# Nanobody substitutions at the surface of a Streptomyces acyl carrier protein

A tryptophan is the lone aromatic residue in the site examined here, a patch of helix and loop on an acyl carrier protein from Streptomyces. The binder is a 113-residue nanobody. All structures and changes in binding come from computer modelling, and none is measured.

Target sequence: MTTPATRPIRESLVTWLTERVAAHVRKAPEEIQPTEPMSSYGLDSIGATSLLVQIEERVGRELDANVPWEYPTIDALTDFVMQLETSDSTGAV

Starting nanobody: DVQLVESGGGLVQPGGSLRLSCAASESLSSRYAYAWYRQGPGEQRELVAVINGLGIPGYADSVKGRFTISRDNAKNMVYLLMSNLRPEDTAVYYCNRVGRRPWGQGTQVTVSS

Predicted structure:
């Protein structure tokens, strides 16, 4: 269940991640479905690593390097980032 | 914090080979990816190879088929084997843990006839 306060934040994250993935795989953002594995659009290890660094810059802390393997869709990755920002808004790591 | 020290660079002719080494001050963790980056004259630093905690490698298109990254956790080493070198591979090469801010001095690779 999503509260009104988190809905715009989630939509913003989905949009942001979609734009980053689209750039890495050289497709338009509307071609990217948040429910599909990012690898199905051609995101490889270099692209996944670059995406991870962009997420780290956004959230302000180093993340487990295996995150793109554990959260292989934009939806899953969005939920992971949302959990980080709502449960630990500081760099506790 | 981990310290990562690059070595193995040098002057080599086109078509030649070099192996770069990256010595870590502590054990390589399976939670981290390690990568080689390079920065040519007047260029931004670019990621050329990555190896994740599962040992899965990835390569930039410009080096696929010519470069091989590996990690030896027992020796706390990350390697970059460079084959069939070209003048455009000339750069300072850096090793780092992905996401880490401090950079080492790097190791210069110069490919020239």
């Amino acid at each position: 269940m999503t509260t009104p306060a988190t809905r715009p934040i989630r939509e913003s994250l989905v949009t942001w991640l979609t734009e980053r993935v689209a750039a890495h795989v050289r497709k338009a953002p509307e071609e990217i479905q948040p429910t599909e594995p990012m690898s199905s659009y051609g995101l490889d290890s270099i692209g996944a690593t670059s995406l991870l660094v962009q997420i780290e810059e956004r959230v302000g802390r180093e993340l487990d390097a295996n995150v793109p393997w554990e959260y292989p869709t934009i939806d899953a990755l969005t939920d992971f980032v949302m959990q980080l920002e709502t449960s630990d808004s500081t760099g506790a790591v | 914090d981990v310290q990562l020290v690059e070595s193995g660079g040098g002057l080599v002719q086109p078509g030649g080979s070099l192996r770069l080494s990256c010595a870590a001050s502590e054990s390589l963790s399976s939670r981290y990816a390690y990568a080689w980056y390079r920065q040519g004259p007047g260029e931004q630093r670019e990621l050329v190879a990555v190896i994740n905690g599962l040992g899965i490698p990835g390569y930039a298109d410009s080096v696929k088929g010519r470069f091989t990254i590996s990690r030896d956790n027992a020796k706390n080493m990350v390697y970059l084997l460079m084959s069939n070198l070209r003048p455009e591979d000339t750069a300072v090469y850096y090793c780092n843990r992905v996401g880490r801010r401090p950079w080492g001095q790097g190791t210069q690779v110069t490919v020239s006839s």

Residues are numbered sequentially along each chain, without an antibody numbering scheme. On the target, W69 lies in a helix, as do S45, I46, T49, S50, V53 and E56. Loops contribute D44 and the stretch from E62 to N66. Each variant is built on and compared with the template, the best design up to that point.

## 1. Y32W, I56H, V98T and R101G

The first variant combines Y32W in CDR1, I56H in CDR2, and V98T and R101G in CDR3. The starting nanobody has no reliable placement on the target, so the old residues have no assignable contacts. Following these substitutions, the target is predicted to be bound better, and the variant becomes the template.

W32 packs against the target's E62 and T98 against its T49, while G101 makes no lasting contact. H56 both packs on and hydrogen-bonds to the target's W69. That polar ring may help orient the binder, although no single substitution can be credited.

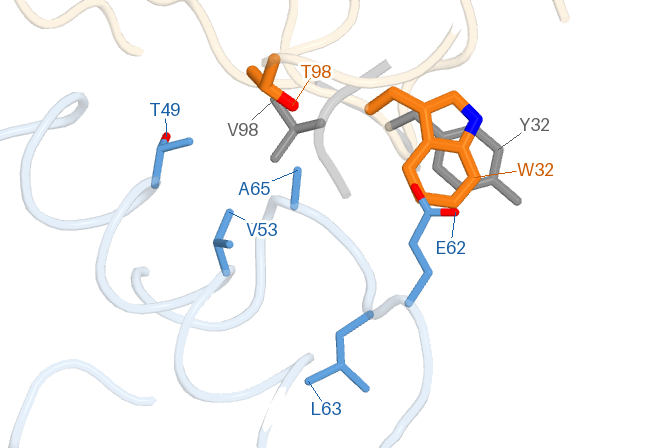
V98T and Y32W near target residues T49, V53, E62, L63 and A65, with old side chains gray, new ones orange and target residues blue. Throughout, dashed lines are the polar contacts of just the one model drawn; the text follows the consensus of the predictions, so the two can differ.

## 2. R97Y and R100Q

Both CDR3 arginines form salt bridges with the target's E62, and R100 also packs against it and pairs with E56. Should the binder carry R97Y and R100Q, its affinity is expected to fall sharply. The model no longer settles on a binding mode, probably because neutral residues cannot complement these glutamates.

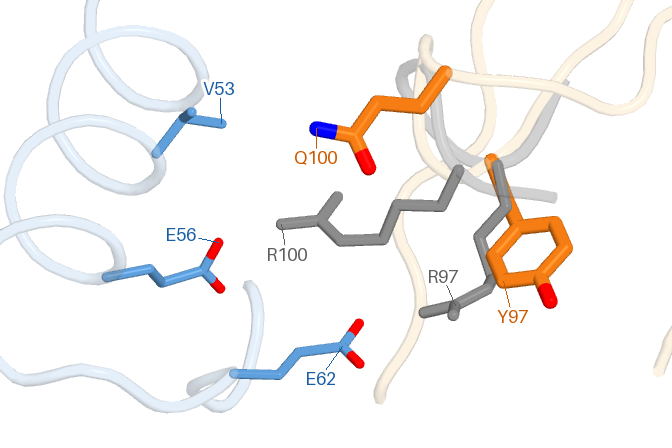
R100Q and R97Y, overlaid on the template's pose, near target residues V53, E56 and E62.

## 3. R100T

R100T alone replaces the arginine spanning the target's E56 and E62. Predicted binding after this substitution is far worse than that of the template, and no dependable pose remains. Threonine is short and uncharged, so position 100 appears to need reach, positive charge or both.

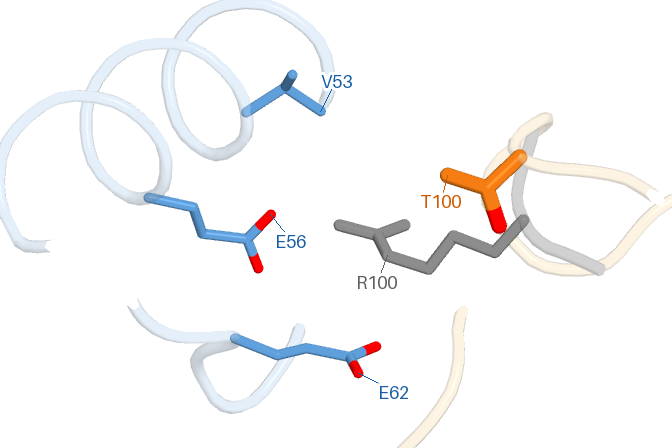
R100T, overlaid on the template's pose, near target residues V53, E56 and E62.

## 4. N52S and R100I

N52S shortens a CDR2 residue lying against the target's W69, and R100I replaces the partner of its E56 and E62. Here the pair greatly lowers predicted binding. The variant cannot be placed with confidence. Isoleucine forms no salt bridges, which could suffice to explain the loss, leaving the effect of serine unknown.

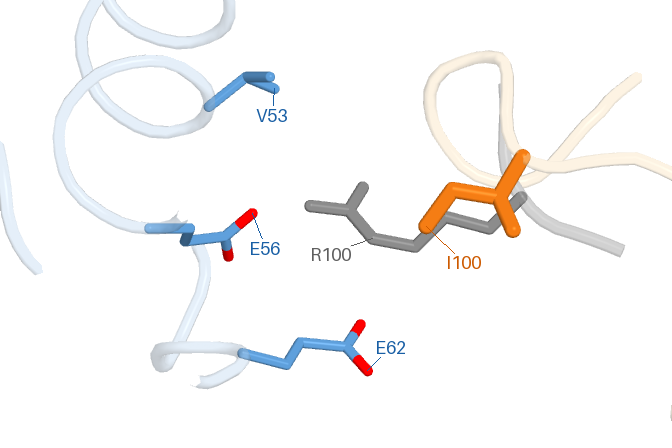
R100I, overlaid on the template's pose, near target residues V53, E56 and E62.

## 5. R97G

R97G removes the CDR3 side chain that pairs with the target's E62. In the model, this appears to compromise binding, though less severely than the substitutions in variants 2 to 4. The pose is again uncertain. R100 evidently cannot compensate for the missing salt bridge, and glycine may also loosen the loop.

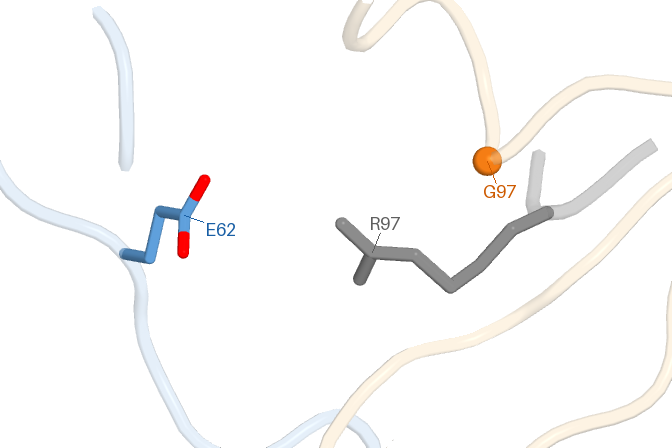
R97G beside target residue E62.

## 6. R31K, N52S, L54G and T98S

In the template, the backbone of R31 hydrogen-bonds to that of the target's A65, while N52, L54 and T98 rest against its W69, N66 and T49, respectively. The computed outcome for R31K, N52S, L54G and T98S, relative to the template, is a large loss. No clear binding mode emerges. Trimming several packing side chains together may leave too little contact, but their effects cannot be separated.

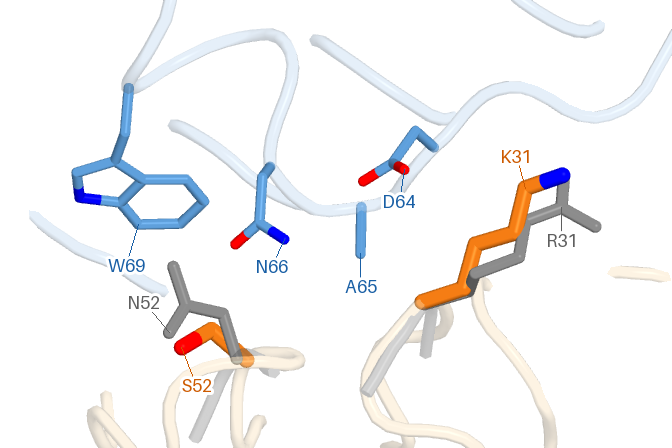
R31K and N52S near target residues D64, A65, N66 and W69.

## 7. P57A and R100E

P57A alters a CDR2 residue with a backbone hydrogen bond to the target's S45, and R100E reverses the charge facing its E56 and E62. Following these substitutions, the target is expected to be bound far less well. The model finds no convincing pose. Repulsion between glutamates is the likely cause, although losing the rigidity of proline may contribute.

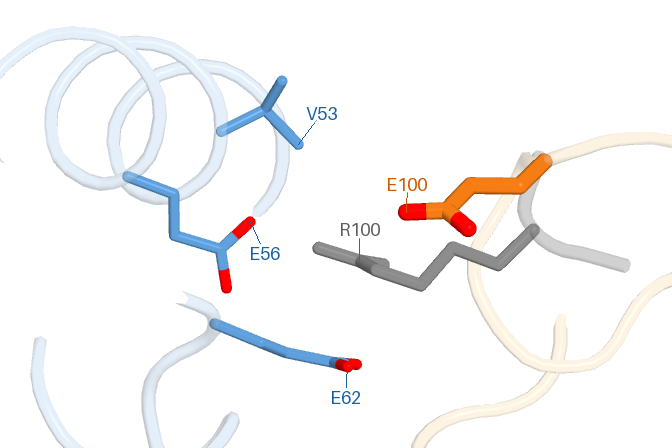
R100E, overlaid on the template's pose, near target residues V53, E56 and E62.

## 8. Y59V

Y59, in CDR2, only grazes the target's D44 and I46. Should the binder carry Y59V, its predicted affinity rises, and this variant becomes the template.

V59 brushes I46, and the binder's D61 now sits close to the like-charged D44 of the target. These contacts do not explain the gain, though the aromatic ring is apparently dispensable.

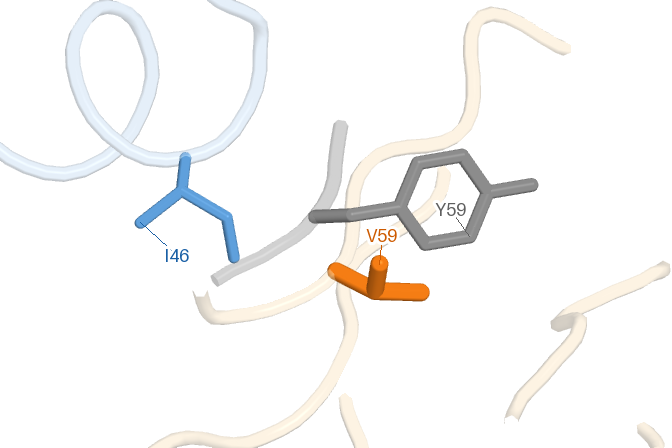
Y59V beside target residue I46.

## 9. R31T and R100K

R31 packs on the target's D64 and shares a backbone hydrogen bond with its A65, while R100 bridges E56 and E62. Modelled binding after R31T and R100K is better than that of the template, and both are carried forward.

T31 preserves the contacts of the arginine, suggesting that they need no positive charge. K100 keeps the salt bridge to E56 and the packing on E62, but no longer pairs ionically with E62. Elsewhere, the binder's D61 gains a salt bridge to the target's R26, and W32 stops packing on E62. The source of the gain is unclear, but lysine shares the length and charge that threonine, glutamine, isoleucine and glutamate fail to offer together at position 100.

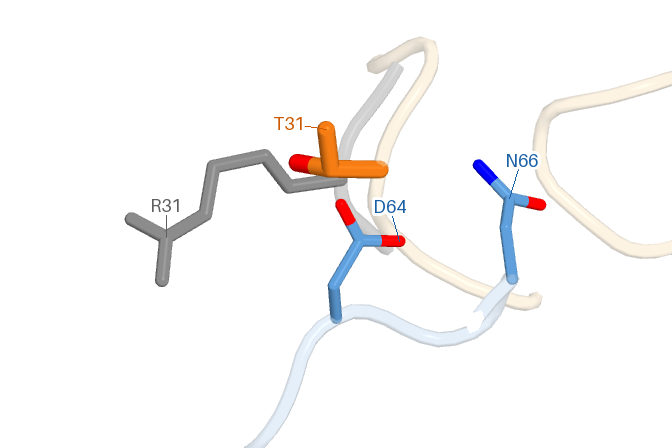
R31T near target residues D64 and N66.

## 10. N52M

The binder's N52 lies against the target's W69. Here N52M raises predicted binding and enters the template.

Methionine also packs on W69, and its nonpolar side chain probably suits the indole ring better than an amide does. The gain comes despite the loss of a backbone hydrogen bond from the neighbouring G53 to the target's N66.

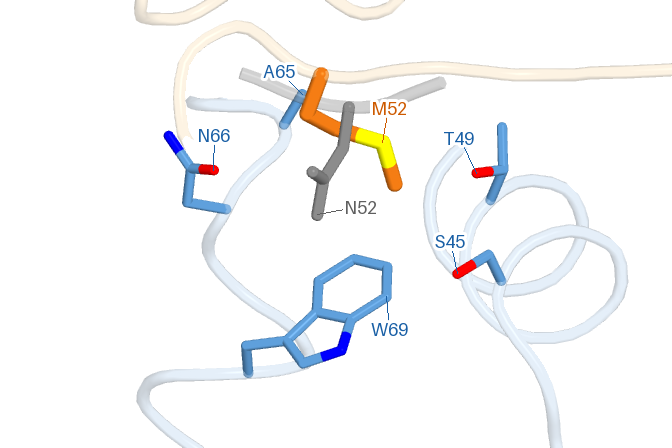
M52 replacing asparagine, near target residues S45, T49, A65, N66 and W69.

## 11. M52I and L54G

In CDR2, M52 contacts the target's W69 and L54 its N66. According to the model, M52I with L54G appears to boost binding, making this variant the template.

I52 packs against A65 as well as W69. G54 has no persistent contact, and the binder's T98 loses its packing on the target's T49. A compact, branched side chain may fit better between A65 and W69, but glycine could also help by letting the loop adjust.

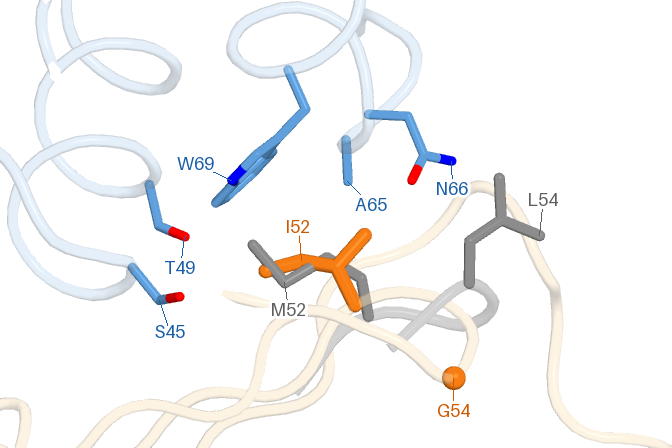
M52I and L54G near target residues S45, T49, A65, N66 and W69.

## 12. V59W and R97H

V59 lightly touches the target's D44 and I46, and R97 forms a salt bridge with its E62. The predicted outcome for V59W and R97H, against the template, is a large loss. The binder has no trustworthy placement. Histidine is shorter than arginine and mostly neutral, so it probably cannot hold E62, and tryptophan may be too bulky at position 59.

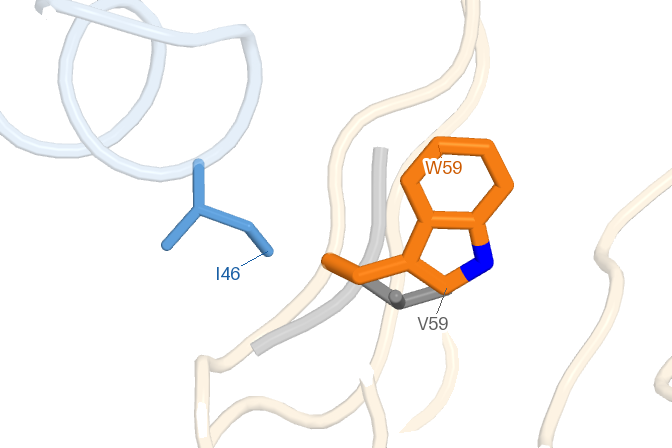
V59W, overlaid on the template's pose, beside target residue I46.

## 13. I52F and R97G

I52F enlarges the residue against the target's A65 and W69, and R97G removes the partner of its E62. Following these substitutions, the target is predicted to be bound much more weakly, and the pose is unresolved. R97G alone is already unfavorable in variant 5, so crowding by phenylalanine is possible but not established.

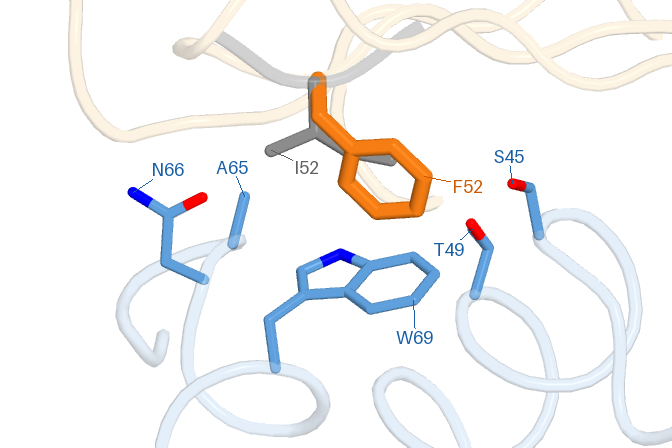
I52F near target residues S45, T49, A65, N66 and W69.

## 14. H56R and T98S

H56 packs on and hydrogen-bonds to the target's W69 and makes a backbone hydrogen bond to its S45. T98 only skims the target's T49 and V53. Should the binder carry H56R and T98S, its computed affinity drops steeply.

R56 still packs on W69 but trades the hydrogen bonds of histidine for one to N66. S98 keeps the same faint contacts as threonine. The change at position 56 is therefore the likelier cause, though it is not tested alone.

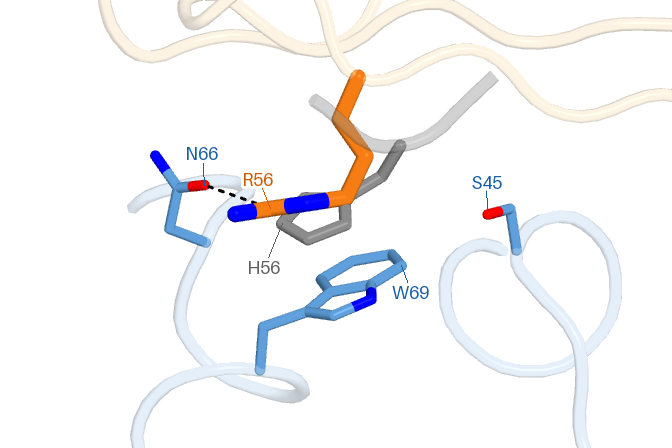
H56R near target residues S45, N66 and W69.

## 15. V50L

V50, in CDR2, sits against the target's helical S45, I46 and T49. Predicted binding after V50L is far worse than that of the template, with no well-defined pose. Leucine is also hydrophobic but extends farther, which suggests a snug space where shape matters.

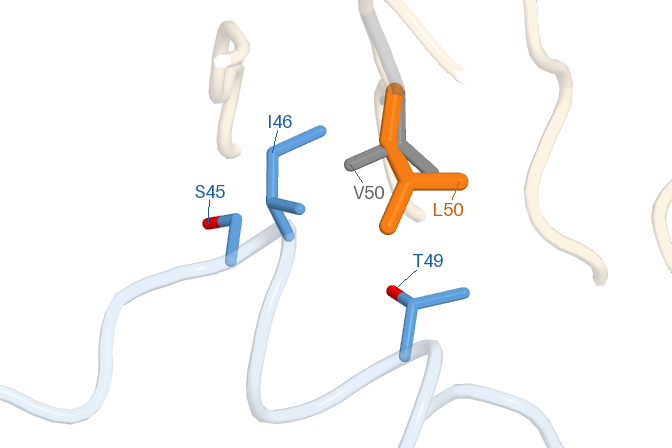
V50L, overlaid on the template's pose, near target residues S45, I46 and T49.

## 16. T31R and V50F

T31 packs on the target's D64 and hydrogen-bonds to the backbone of its A65, and V50 meets S45, I46 and T49. Here T31R and V50F sharply lower modelled binding. No reliable pose survives. Since earlier templates accommodate R31 and even leucine is unfavorable at position 50, the bulk of phenylalanine is the more probable cause.

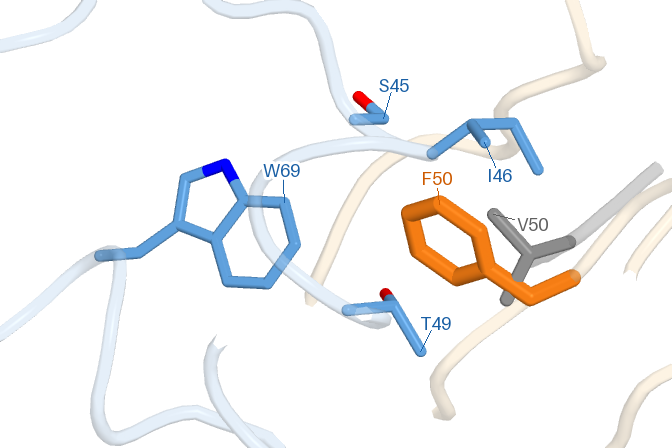
V50F near target residues S45, I46, T49 and W69.

## 17. I52L and P57G

I52 packs on the target's A65 and W69, while P57 now makes only marginal contact with its S45. In the prediction, I52L with P57G appears to compromise binding severely. The binding mode becomes uncertain. Leucine branches differently from isoleucine, and glycine removes a backbone constraint beside H56, so either could unsettle CDR2.

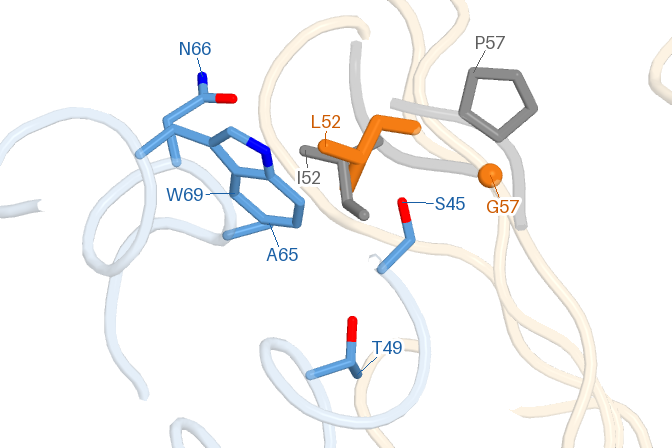
I52L and P57G near target residues S45, T49, A65, N66 and W69.

## 18. T31R, I52H, H56V and T98W

These substitutions affect T31 at the target's D64 and A65, I52 and H56 around its W69, and T98 at the fringe of T49 and V53. The expected outcome, compared with the template, is a large loss. The model cannot position the variant confidently. A polar residue at 52 and a nonpolar one at 56 invert the chemistry around W69, a plausible cause that cannot be separated from the other changes.

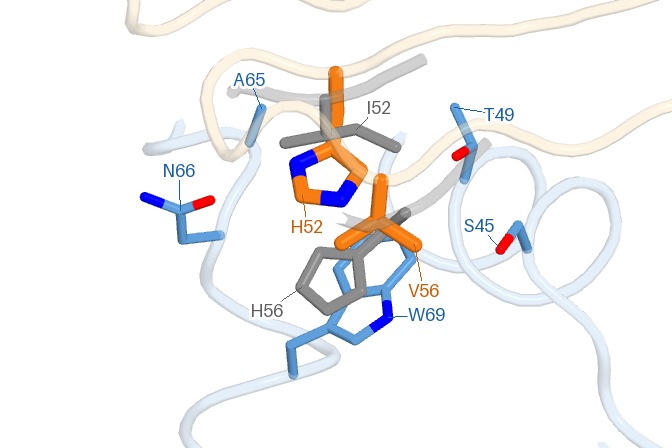
I52H and H56V near target residues S45, T49, A65, N66 and W69.

## 19. T31K, W32Y, H56I and T98V

T31K alters the residue at the target's D64 and A65, while W32Y, H56I and T98V restore starting residues. W32 lightly contacts the target's E62 and A65, H56 engages S45 and W69, and T98 grazes T49 and V53. Following these substitutions, the target is predicted to be bound far more weakly.

K31 and Y32 keep their predecessors' contacts, V98 packs on T49, and I52 gains packing on S45. However, I56 only brushes S45 and W69, and K100 loses its salt bridge to E56. The added packing apparently cannot replace the lost polar interactions.

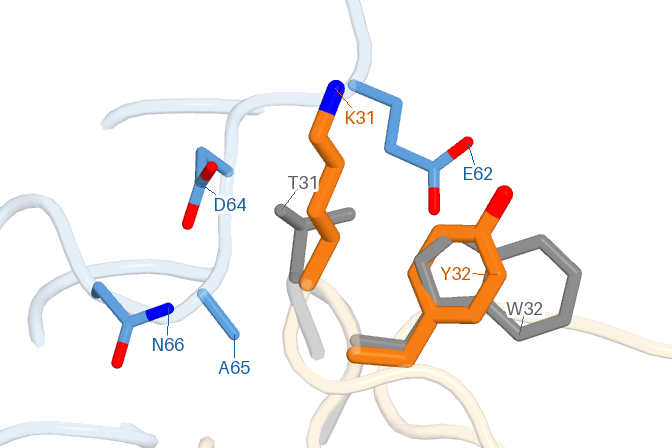
T31K and W32Y near target residues E62, D64, A65 and N66.

## The resulting design

Variant 11 is the best design overall, with a confidently modelled interface and far better predicted binding than the start. It carries R31T, Y32W, N52I, L54G, I56H, Y59V, V98T, R100K and R101G.

Final nanobody: DVQLVESGGGLVQPGGSLRLSCAASESLSSTWAYAWYRQGPGEQRELVAVIIGGGHPGVADSVKGRFTISRDNAKNMVYLLMSNLRPEDTAVYYCNRTGKGPWGQGTQVTVSS

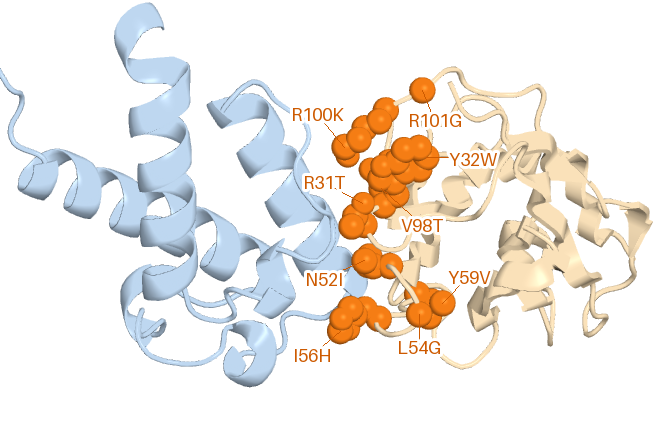
The final complex, with the target pale blue, the binder pale orange and side chains that differ from the start as orange spheres.

## What the target favors

The predictions favor long, positive side chains in CDR3 facing the target's glutamates: arginine at binder position 97 for E62, and lysine or arginine at 100 for E56. Every variant with a neutral or acidic replacement at either position fares worse.

Around the target's W69, they favor an aliphatic residue at 52, with isoleucine in the best design, and histidine at 56 for both packing and hydrogen bonding. Position 50 favors the small valine against S45, I46 and T49.

Supporting contacts come from the backbones of the binder's S30 and T31, at the target's N66 and A65. In the framework, L47 packs on the target's I46 and K64 pairs with its D44, although the binder's D61 remains near that same negative charge.

The predictions argue against removing the CDR3 charges or enlarging V50. Replacing H56 or P57 also looks risky, though each is tested only alongside other substitutions.